User: The target is the bacterial REDY-like protein HapK: MSDIVFFLTTLHSEEVREAYETWVKEVDQPLADNLPGVDRYRVVRLSGPVMDGVALPTYSYIEIIELSDLELYKQSIATAPPDFFDQFRSYIADFDAVAGTVVQ

The starting antibody Fv, numbered sequentially along each chain, is: VH: EVQLVQSGAEVKKPGSSVKVSCKASGGSSRRSVVSWVRQAPGQGLEWMGGIVLVFNTANYAQKFQGRVTITADESTSTAYMELSSLRSEDTAVYYCARRMVTGKILLDSWGQGTLVTVSS VL: NFMLTQPHSVSESPGKTVTISCTRSSGSIGSSDVYWYQQRPGSAPTTVIYRNSNRPSGVPDRFSGSIDSSSNSASLTISGLKTEDEADYYCQSYDDSLGEWVFGGGTKLTVL

Predicted complex (target, then binder):
């Protein structure tokens, strides 16, 4: 059963959104496509409500990372160059991260 | 299948360095991690460190931090491990191992091993 | 950080079943997936189980891996033992706190 990692991220401000999405397309996605243990990587812009009366989350994006090997992924991100993480943090003020498995 | 071919056995004096190579015969995927594992005579396996090829960055077991350097040359599909300040207890067989997992398929291979003997 | 403890040796007759344990000293065995390696005399290790219970291509289905949370251990089970299974076996898991892979001490399997 494949693991999925979620990053729930918050932008510093709307002013960085366009630059962040450009960086995702040009830098983040190509690197993530080559990460050991990663099958698929998607950055999803959160836009609006699906159901009236349901509170919206405060996050800006969800990163969905489908994994074949969680430990290999952990090793990989732990070795990421500091400048890559610095670039990410230049756009992202806060994030939460969690791993899970599909219930089936 | 990818084969990993390592450089030949070496005899070294205490205090010197050794650099072992590990060439992937079927090419190398950037989605791989190349690890180095050693085994002293009659002993178990010991992880030394590994290099994440997409980042071209390595991490090391704390025991070897400061004495080991792991590098890779993408153009030749070759990884290297250099161990400095050799001591007699560094006498061991040194293995490279490549791991890549995609779509629940493990592509895992080990080199044949390189005997490094440290003696005066 | 943690250690993985394996029995020093196990033995069993051809055609029988053997189980090799791998007990984690601190933290939960379920915190990181377990890998198993076979090393025949004079040879490099080969992977026989990855991520607790998966077999690489070419590994016979008589090899299986499992996790037991109550004993905080992983197990490699080999059924239908063959003389060719005589080898050293190592478990391995990832230590998140150190960013290191940890091997068990190894188990010599004798098929008599």
């Amino acid at each position: 059963m494949s693991d999925i990692v979620f990053f729930l991220t918050t932008l510093h401000s709307e002013e960085v959104r366009e630059a962040y999405e450009t960086w995702v397309k040009e830098v983040d996605q190509p690197l993530a496509d080559n990460l050991p243990g990663v099958d698929r990587y998607r950055v999803v812009r959160l836009s609006g409500p699906v159901m009236d009366g349901v509170a919206l989350p405060t996050y800006s994006y969800i990163e969905i990372i489908e994994l074949s090997d969680l430990e290999l992924y952990k090793q990989s991100i732990a070795t990421a160059p500091p400048d890559f993480f610095d670039q990410f943090r230049s756009y992202i003020a806060d994030f939460d991260a969690v791993a899970g498995t599909v219930v089936q | 299948e990818v084969q990993l071919v390592q450089s030949g056995a070496e005899v070294k004096k205490p205090g010197s360095s050794v650099k072992v190579s590990c060439k992937a015969s079927g090419g190398s995927s950037r989605r791989s991690v190349v690890s180095w594992v050693r085994q002293a005579p009659g002993q178990g396996l010991e992880w030394m460190g590994g290099i994440v090829l997409v980042f071209n960055t390595a991490n090391y077991a704390q025991k070897f931090q400061g004495r080991v350097t792991i590098t890779a040359d993408e153009s030749t599909s070759t990884a290297y491990m250099e161990l400095s300040s050799l001591r007699s207890e560094d006498t061991a067989v040194y293995y490279c191992a490549r791991r890549m997992v995609t779509g629940k398929i493990l592509l895992d291979s080990w080199g044949q091993g390189t005997l490094v003997t440290v003696s005066s | 950080n943690f250690m993985l403890t394996q029995p020093h040796s196990v033995s069993e007759s051809p055609g029988k079943t053997v189980t090799i344990s791998c007990t984690r000293s601190s933290g939960s065995i379920g915190s990181s997936d377990v890998y198993w390696y076979q090393q025949r005399p004079g040879s490099a290790p080969t992977t026989v189980i990855y991520r607790n219970s998966n077999r690489p291509s070419g590994v016979p289905d008589r090899f299986s891996g499992s996790i037991d949370s109550s004993s905080n251990s992983a197990s490699l089970t080999i059924s239908g033992l063959k003389t060719e299974d005589e080898a050293d076996y190592y478990c391995q898991s990832y230590d998140d706190s150190l960013g290191e892979w940890v091997f068990g001490g190894g188990t010599k399997l004798t098929v008599l």

Reply: Every structure and binding outcome here comes from prediction, and none from measurement.

User: How would binding shift if the first step made the substitutions heavy V54S + heavy T57S?

Reply: It is predicted not to shift, so the starting design remains the parent sequence. Heavy V54 in CDR-H2 rests against target L31, N34 and L35. Serine keeps only N34 but hydrogen-bonds to its backbone, which may offset the lost packing. Heavy S57 stops packing against target T79 yet still bonds to its backbone.

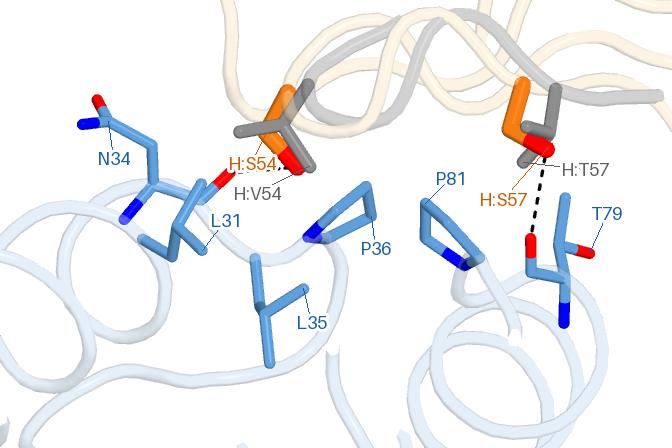
Heavy V54S + heavy T57S, with old side chains gray, new ones orange, and target L31, N34, L35, P36, T79 and P81 blue. These views use one predicted model apiece and draw its polar contacts as dashes; the text counts only contacts that most of the models share.

User: Does light D96K improve binding, or is it a liability?

Reply: It is a severe predicted liability. Light D96 in CDR-L3 forms a salt bridge with target K74, and the lysine variant cannot be placed reliably. Turning an attraction into a repulsion is the likely cause.

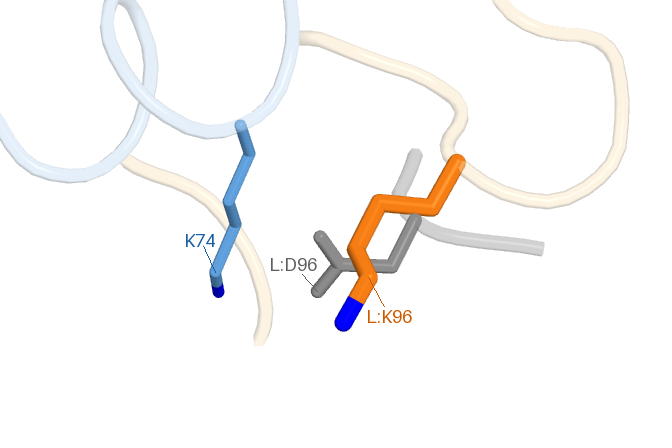
Light D96K beside target K74.

User: Is heavy R99M tolerated without loss of affinity?

Reply: Yes, with predicted affinity about unchanged, though it is not carried forward. Both side chains lie against target L72 from CDR-H3, suggesting that this contact needs no charge. Nearby, heavy V101 gains contact with L72, while heavy K104 loses its backbone hydrogen bond to target S68.

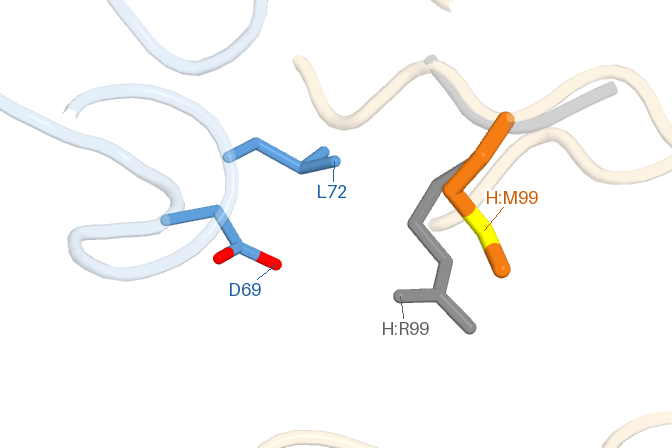
Heavy R99M with target D69 and L72.

User: State whether heavy S32F + light Y94S is favourable or unfavourable for binding.

Reply: Neither; the pair is modelled as neutral. Heavy S32 in CDR-H1 only grazes target P36, and phenylalanine finds no lasting partner. Light Y94 in CDR-L3 lies against target E71, K74 and Q75, whereas serine just brushes E71 and Q75. Heavy N59 and R99 also lose contacts, so the thinner interface does not explain the result.

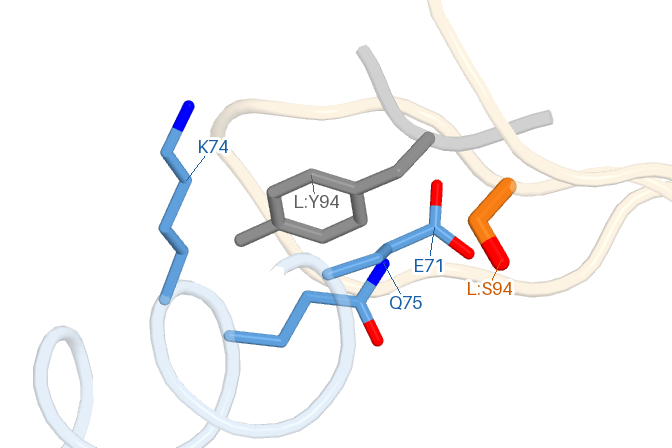
Light Y94S with target E71, K74 and Q75.

User: Quick check on heavy S32A: gain, loss, or wash?

Reply: A predicted wash. Alanine skims target P36 just as serine does, so the hydroxyl appears to add little.

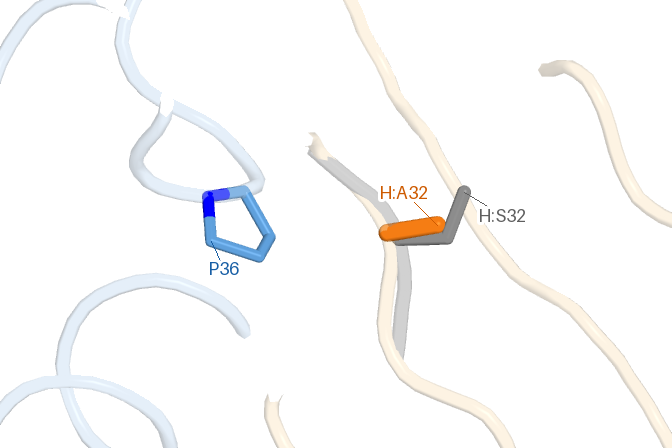
Heavy S32A near target P36.

User: How would binding shift with heavy S32W + heavy V101R?

Reply: It is expected to weaken. Heavy W32 still hardly reaches target P36. Heavy V101 in CDR-H3 sits against target S68 and D69, but arginine only brushes S68. The backbone hydrogen bonds from heavy G103 to target D39 and S68, and from heavy K104 to S68, disappear. The long arginine may unseat the loop, although this step cannot separate the two substitutions.

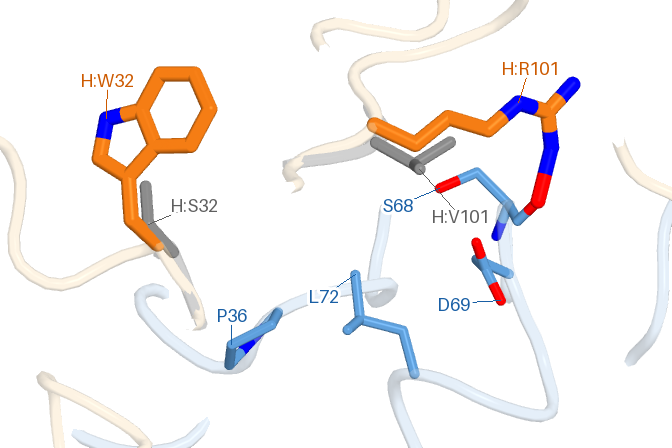
Heavy S32W + heavy V101R with target P36, S68, D69 and L72.

User: Does heavy R99Y help binding, or is it a liability?

Reply: Neither; it is predicted to be neutral. Tyrosine gives up arginine's contact with target L72, and heavy G103 and K104 lose their backbone bonds to target S68. Those interactions seem dispensable.

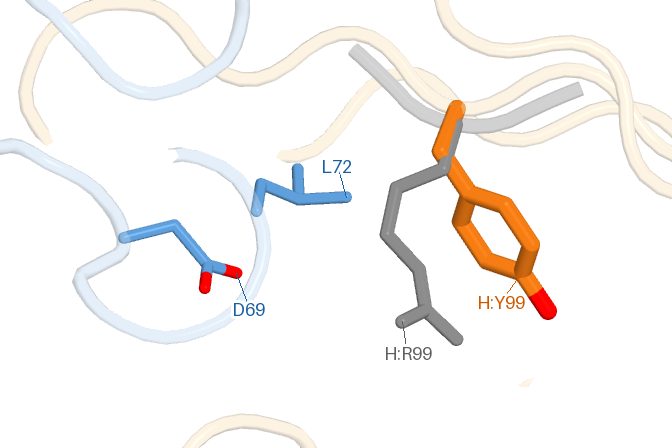
Heavy R99Y with target D69 and L72.

User: Is heavy R31K + heavy F55Y tolerated without loss of affinity?

Reply: Yes, and predicted affinity even improves, making this the parent sequence. In CDR-H1, heavy K31 keeps arginine's contact with target N34 and its hydrogen bond to the V38 backbone, while adding a bond to the target D33 backbone and packing against L35. In CDR-H2, heavy Y55 still meets target L35, A80 and P81 but trades L31 for S76. Elsewhere, heavy T102 gains a hydrogen bond to target D39, and light D96 loses its packing against target K74. Lysine may suit the exposed backbone carbonyls, but this step alone credits neither substitution.

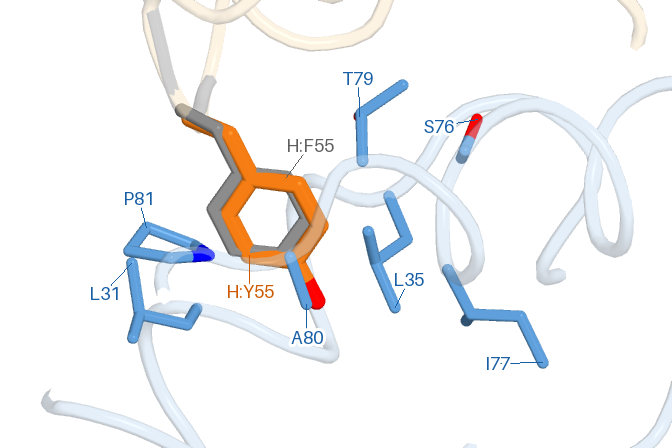
Heavy F55Y among target L31, L35, S76, A80 and P81.

User: Is heavy S32A + heavy Y55F favourable or unfavourable?

Reply: Neither; it looks neutral in the prediction, and the parent sequence stays. Heavy A32 grazes target P36, heavy F55 returns from target S76 to L31, and the heavy T102 bond to target D39 goes. Since heavy S32A alone is neutral, either ring seems to serve, which points indirectly to heavy K31 as the source of the previous gain.

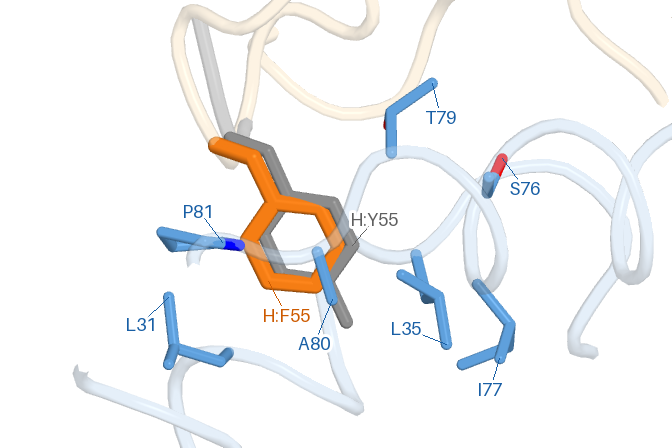
Heavy Y55F among target L31, L35, S76, A80 and P81.

User: Heavy S32G + heavy Y55R: gain, loss, or wash?

Reply: A large predicted loss, with no dependable bound arrangement to inspect. Heavy Y55 covers a mostly nonpolar patch formed by target L35, S76, A80 and P81, where a charged arginine plausibly fits poorly. Heavy S32 has little contact to lose, but glycine could loosen CDR-H1 and share the blame.

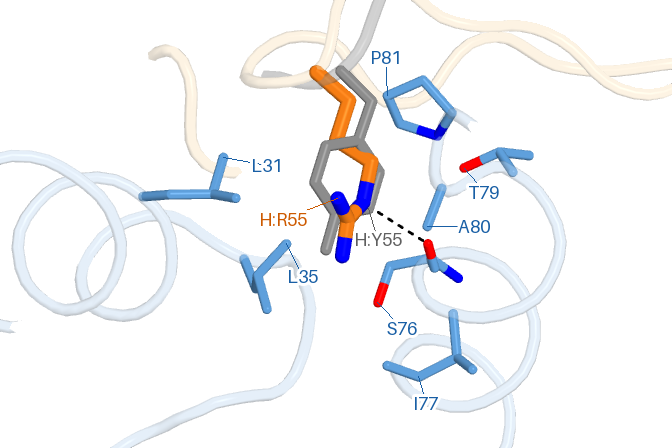
Heavy Y55R with target L31, L35, S76, A80 and P81.

User: How would binding shift if the antibody took on heavy V52S + light Y94F?

Reply: It is predicted to weaken sharply. Heavy V52 in CDR-H2 nestles against target P36 and S76; serine hydrogen-bonds to S76 but leaves P36. Light F94 keeps tyrosine's contacts with target E71 and Q75. Losing nonpolar contact with the proline is the likelier explanation, though the missing tyrosine hydroxyl may also matter.

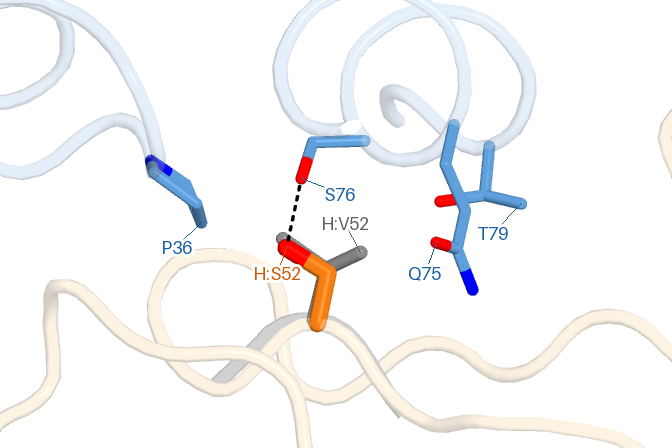
Heavy V52S with target P36, Q75, S76 and T79.

User: Does heavy Y55G + light S32R improve binding, or is it a liability?

Reply: It is a major predicted liability, and the variant has no trustworthy placement. Glycine removes the ring that covers target L35, S76, A80 and P81. Light S32 in CDR-L1 touches target E71, where arginine might offer attraction but could also crowd the site. The lost ring is a plausible cause, though it is not tested alone.

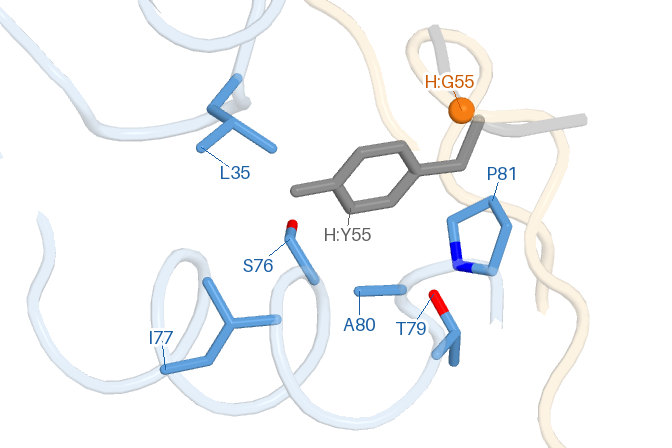
Heavy Y55G, overlaid on the parent sequence's pose, with target L35, S76, A80 and P81.

User: Is light D33R tolerated without loss of affinity?

Reply: Yes, and computed affinity rises, so it joins the parent sequence. Light D33 in CDR-L1 holds a negative charge close to target E71. Arginine preserves the packing and backbone hydrogen bond with E71, removes the like-charge pairing and forms a salt bridge with target D3. A positive charge probably suits this acidic surface better.

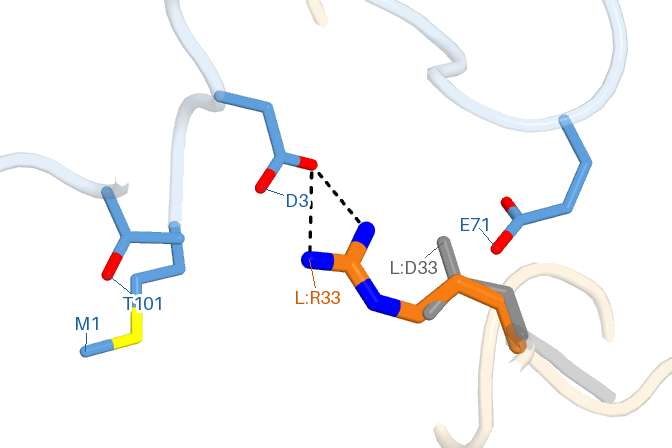
Light D33R with target M1, D3, E71 and T101.

User: State whether heavy S32M + heavy T57D is favourable or unfavourable.

Reply: Unfavourable, by prediction. Heavy M32 stays at the fringe of target P36. Heavy T57 packs against target T79 and hydrogen-bonds to both its backbone and side chain, while aspartate merely skims T79 and P81. Heavy V52 picks up contact with T79, apparently without compensating. The lost bonds suggest that aspartate is responsible, but it is not isolated.

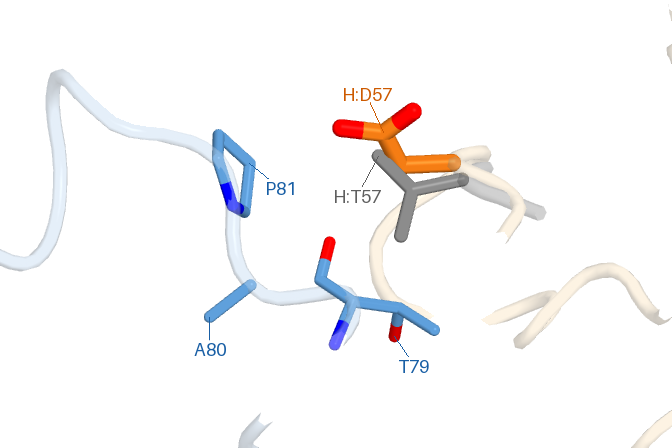
Heavy T57D with target T79, A80 and P81.

User: Quick check on heavy T57S: gain, loss, or wash?

Reply: A predicted wash, so threonine stays. Serine loses the bond to the target T79 side chain but keeps the backbone bond and packing, and heavy V52 also reaches T79. A small hydroxyl side chain seems sufficient.

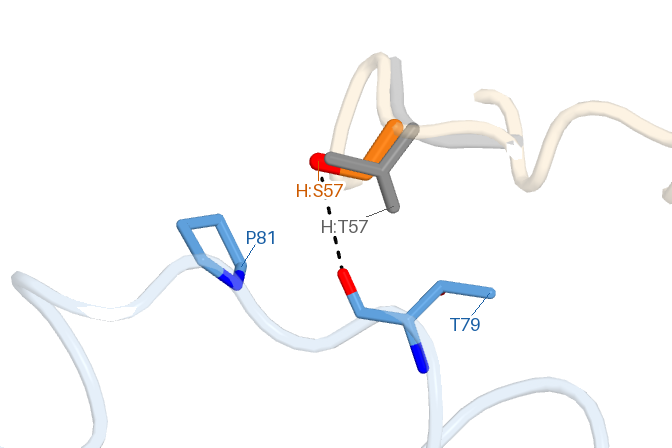
Heavy T57S with target T79 and P81.

User: Which design is best overall, and what does this target want from a binder?

Reply: The best carries heavy R31K + heavy F55Y + light D33R. Its predicted binding is far better than the starting design's, with moderate confidence in the modelled interface.

Its sequence is: VH: EVQLVQSGAEVKKPGSSVKVSCKASGGSSRKSVVSWVRQAPGQGLEWMGGIVLVYNTANYAQKFQGRVTITADESTSTAYMELSSLRSEDTAVYYCARRMVTGKILLDSWGQGTLVTVSS VL: NFMLTQPHSVSESPGKTVTISCTRSSGSIGSSRVYWYQQRPGSAPTTVIYRNSNRPSGVPDRFSGSIDSSSNSASLTISGLKTEDEADYYCQSYDDSLGEWVFGGGTKLTVL

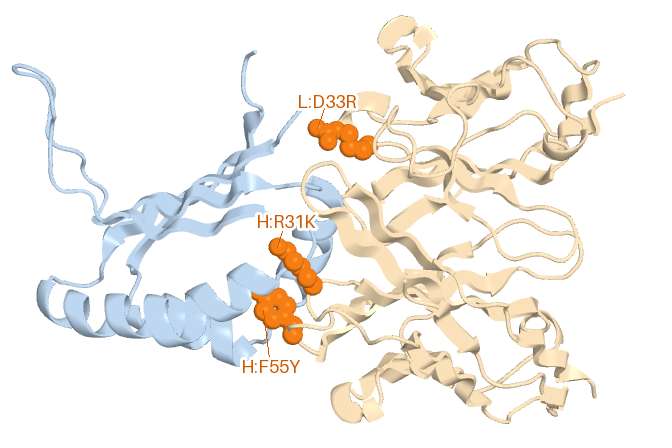
The whole final complex, with the target pale blue, the binder pale orange, and heavy K31, heavy Y55 and light R33 as orange spheres.

On the heavy chain, the predictions favour an aromatic ring at 55, either tyrosine or phenylalanine, over target L35, A80 and P81. They also favour valine at heavy 52 against target P36, lysine at heavy 31 by the target V38 backbone, threonine or serine at heavy 57 for target T79, and a compact valine at heavy 101 beside target S68 and D69. Most of these preferences are inferred from paired substitutions. Heavy 54 and 99 and light 94 look more forgiving, and no replacement tried at heavy 32 gains a firm contact.

On the light chain, they favour complementary charges: arginine at 33 near target D3 and E71, and aspartate at 96 opposite target K74, each supported by a single substitution. They argue against lysine at light 96 and, less directly, against glycine or arginine at heavy 55, serine at heavy 52, aspartate at heavy 57 and arginine at heavy 101.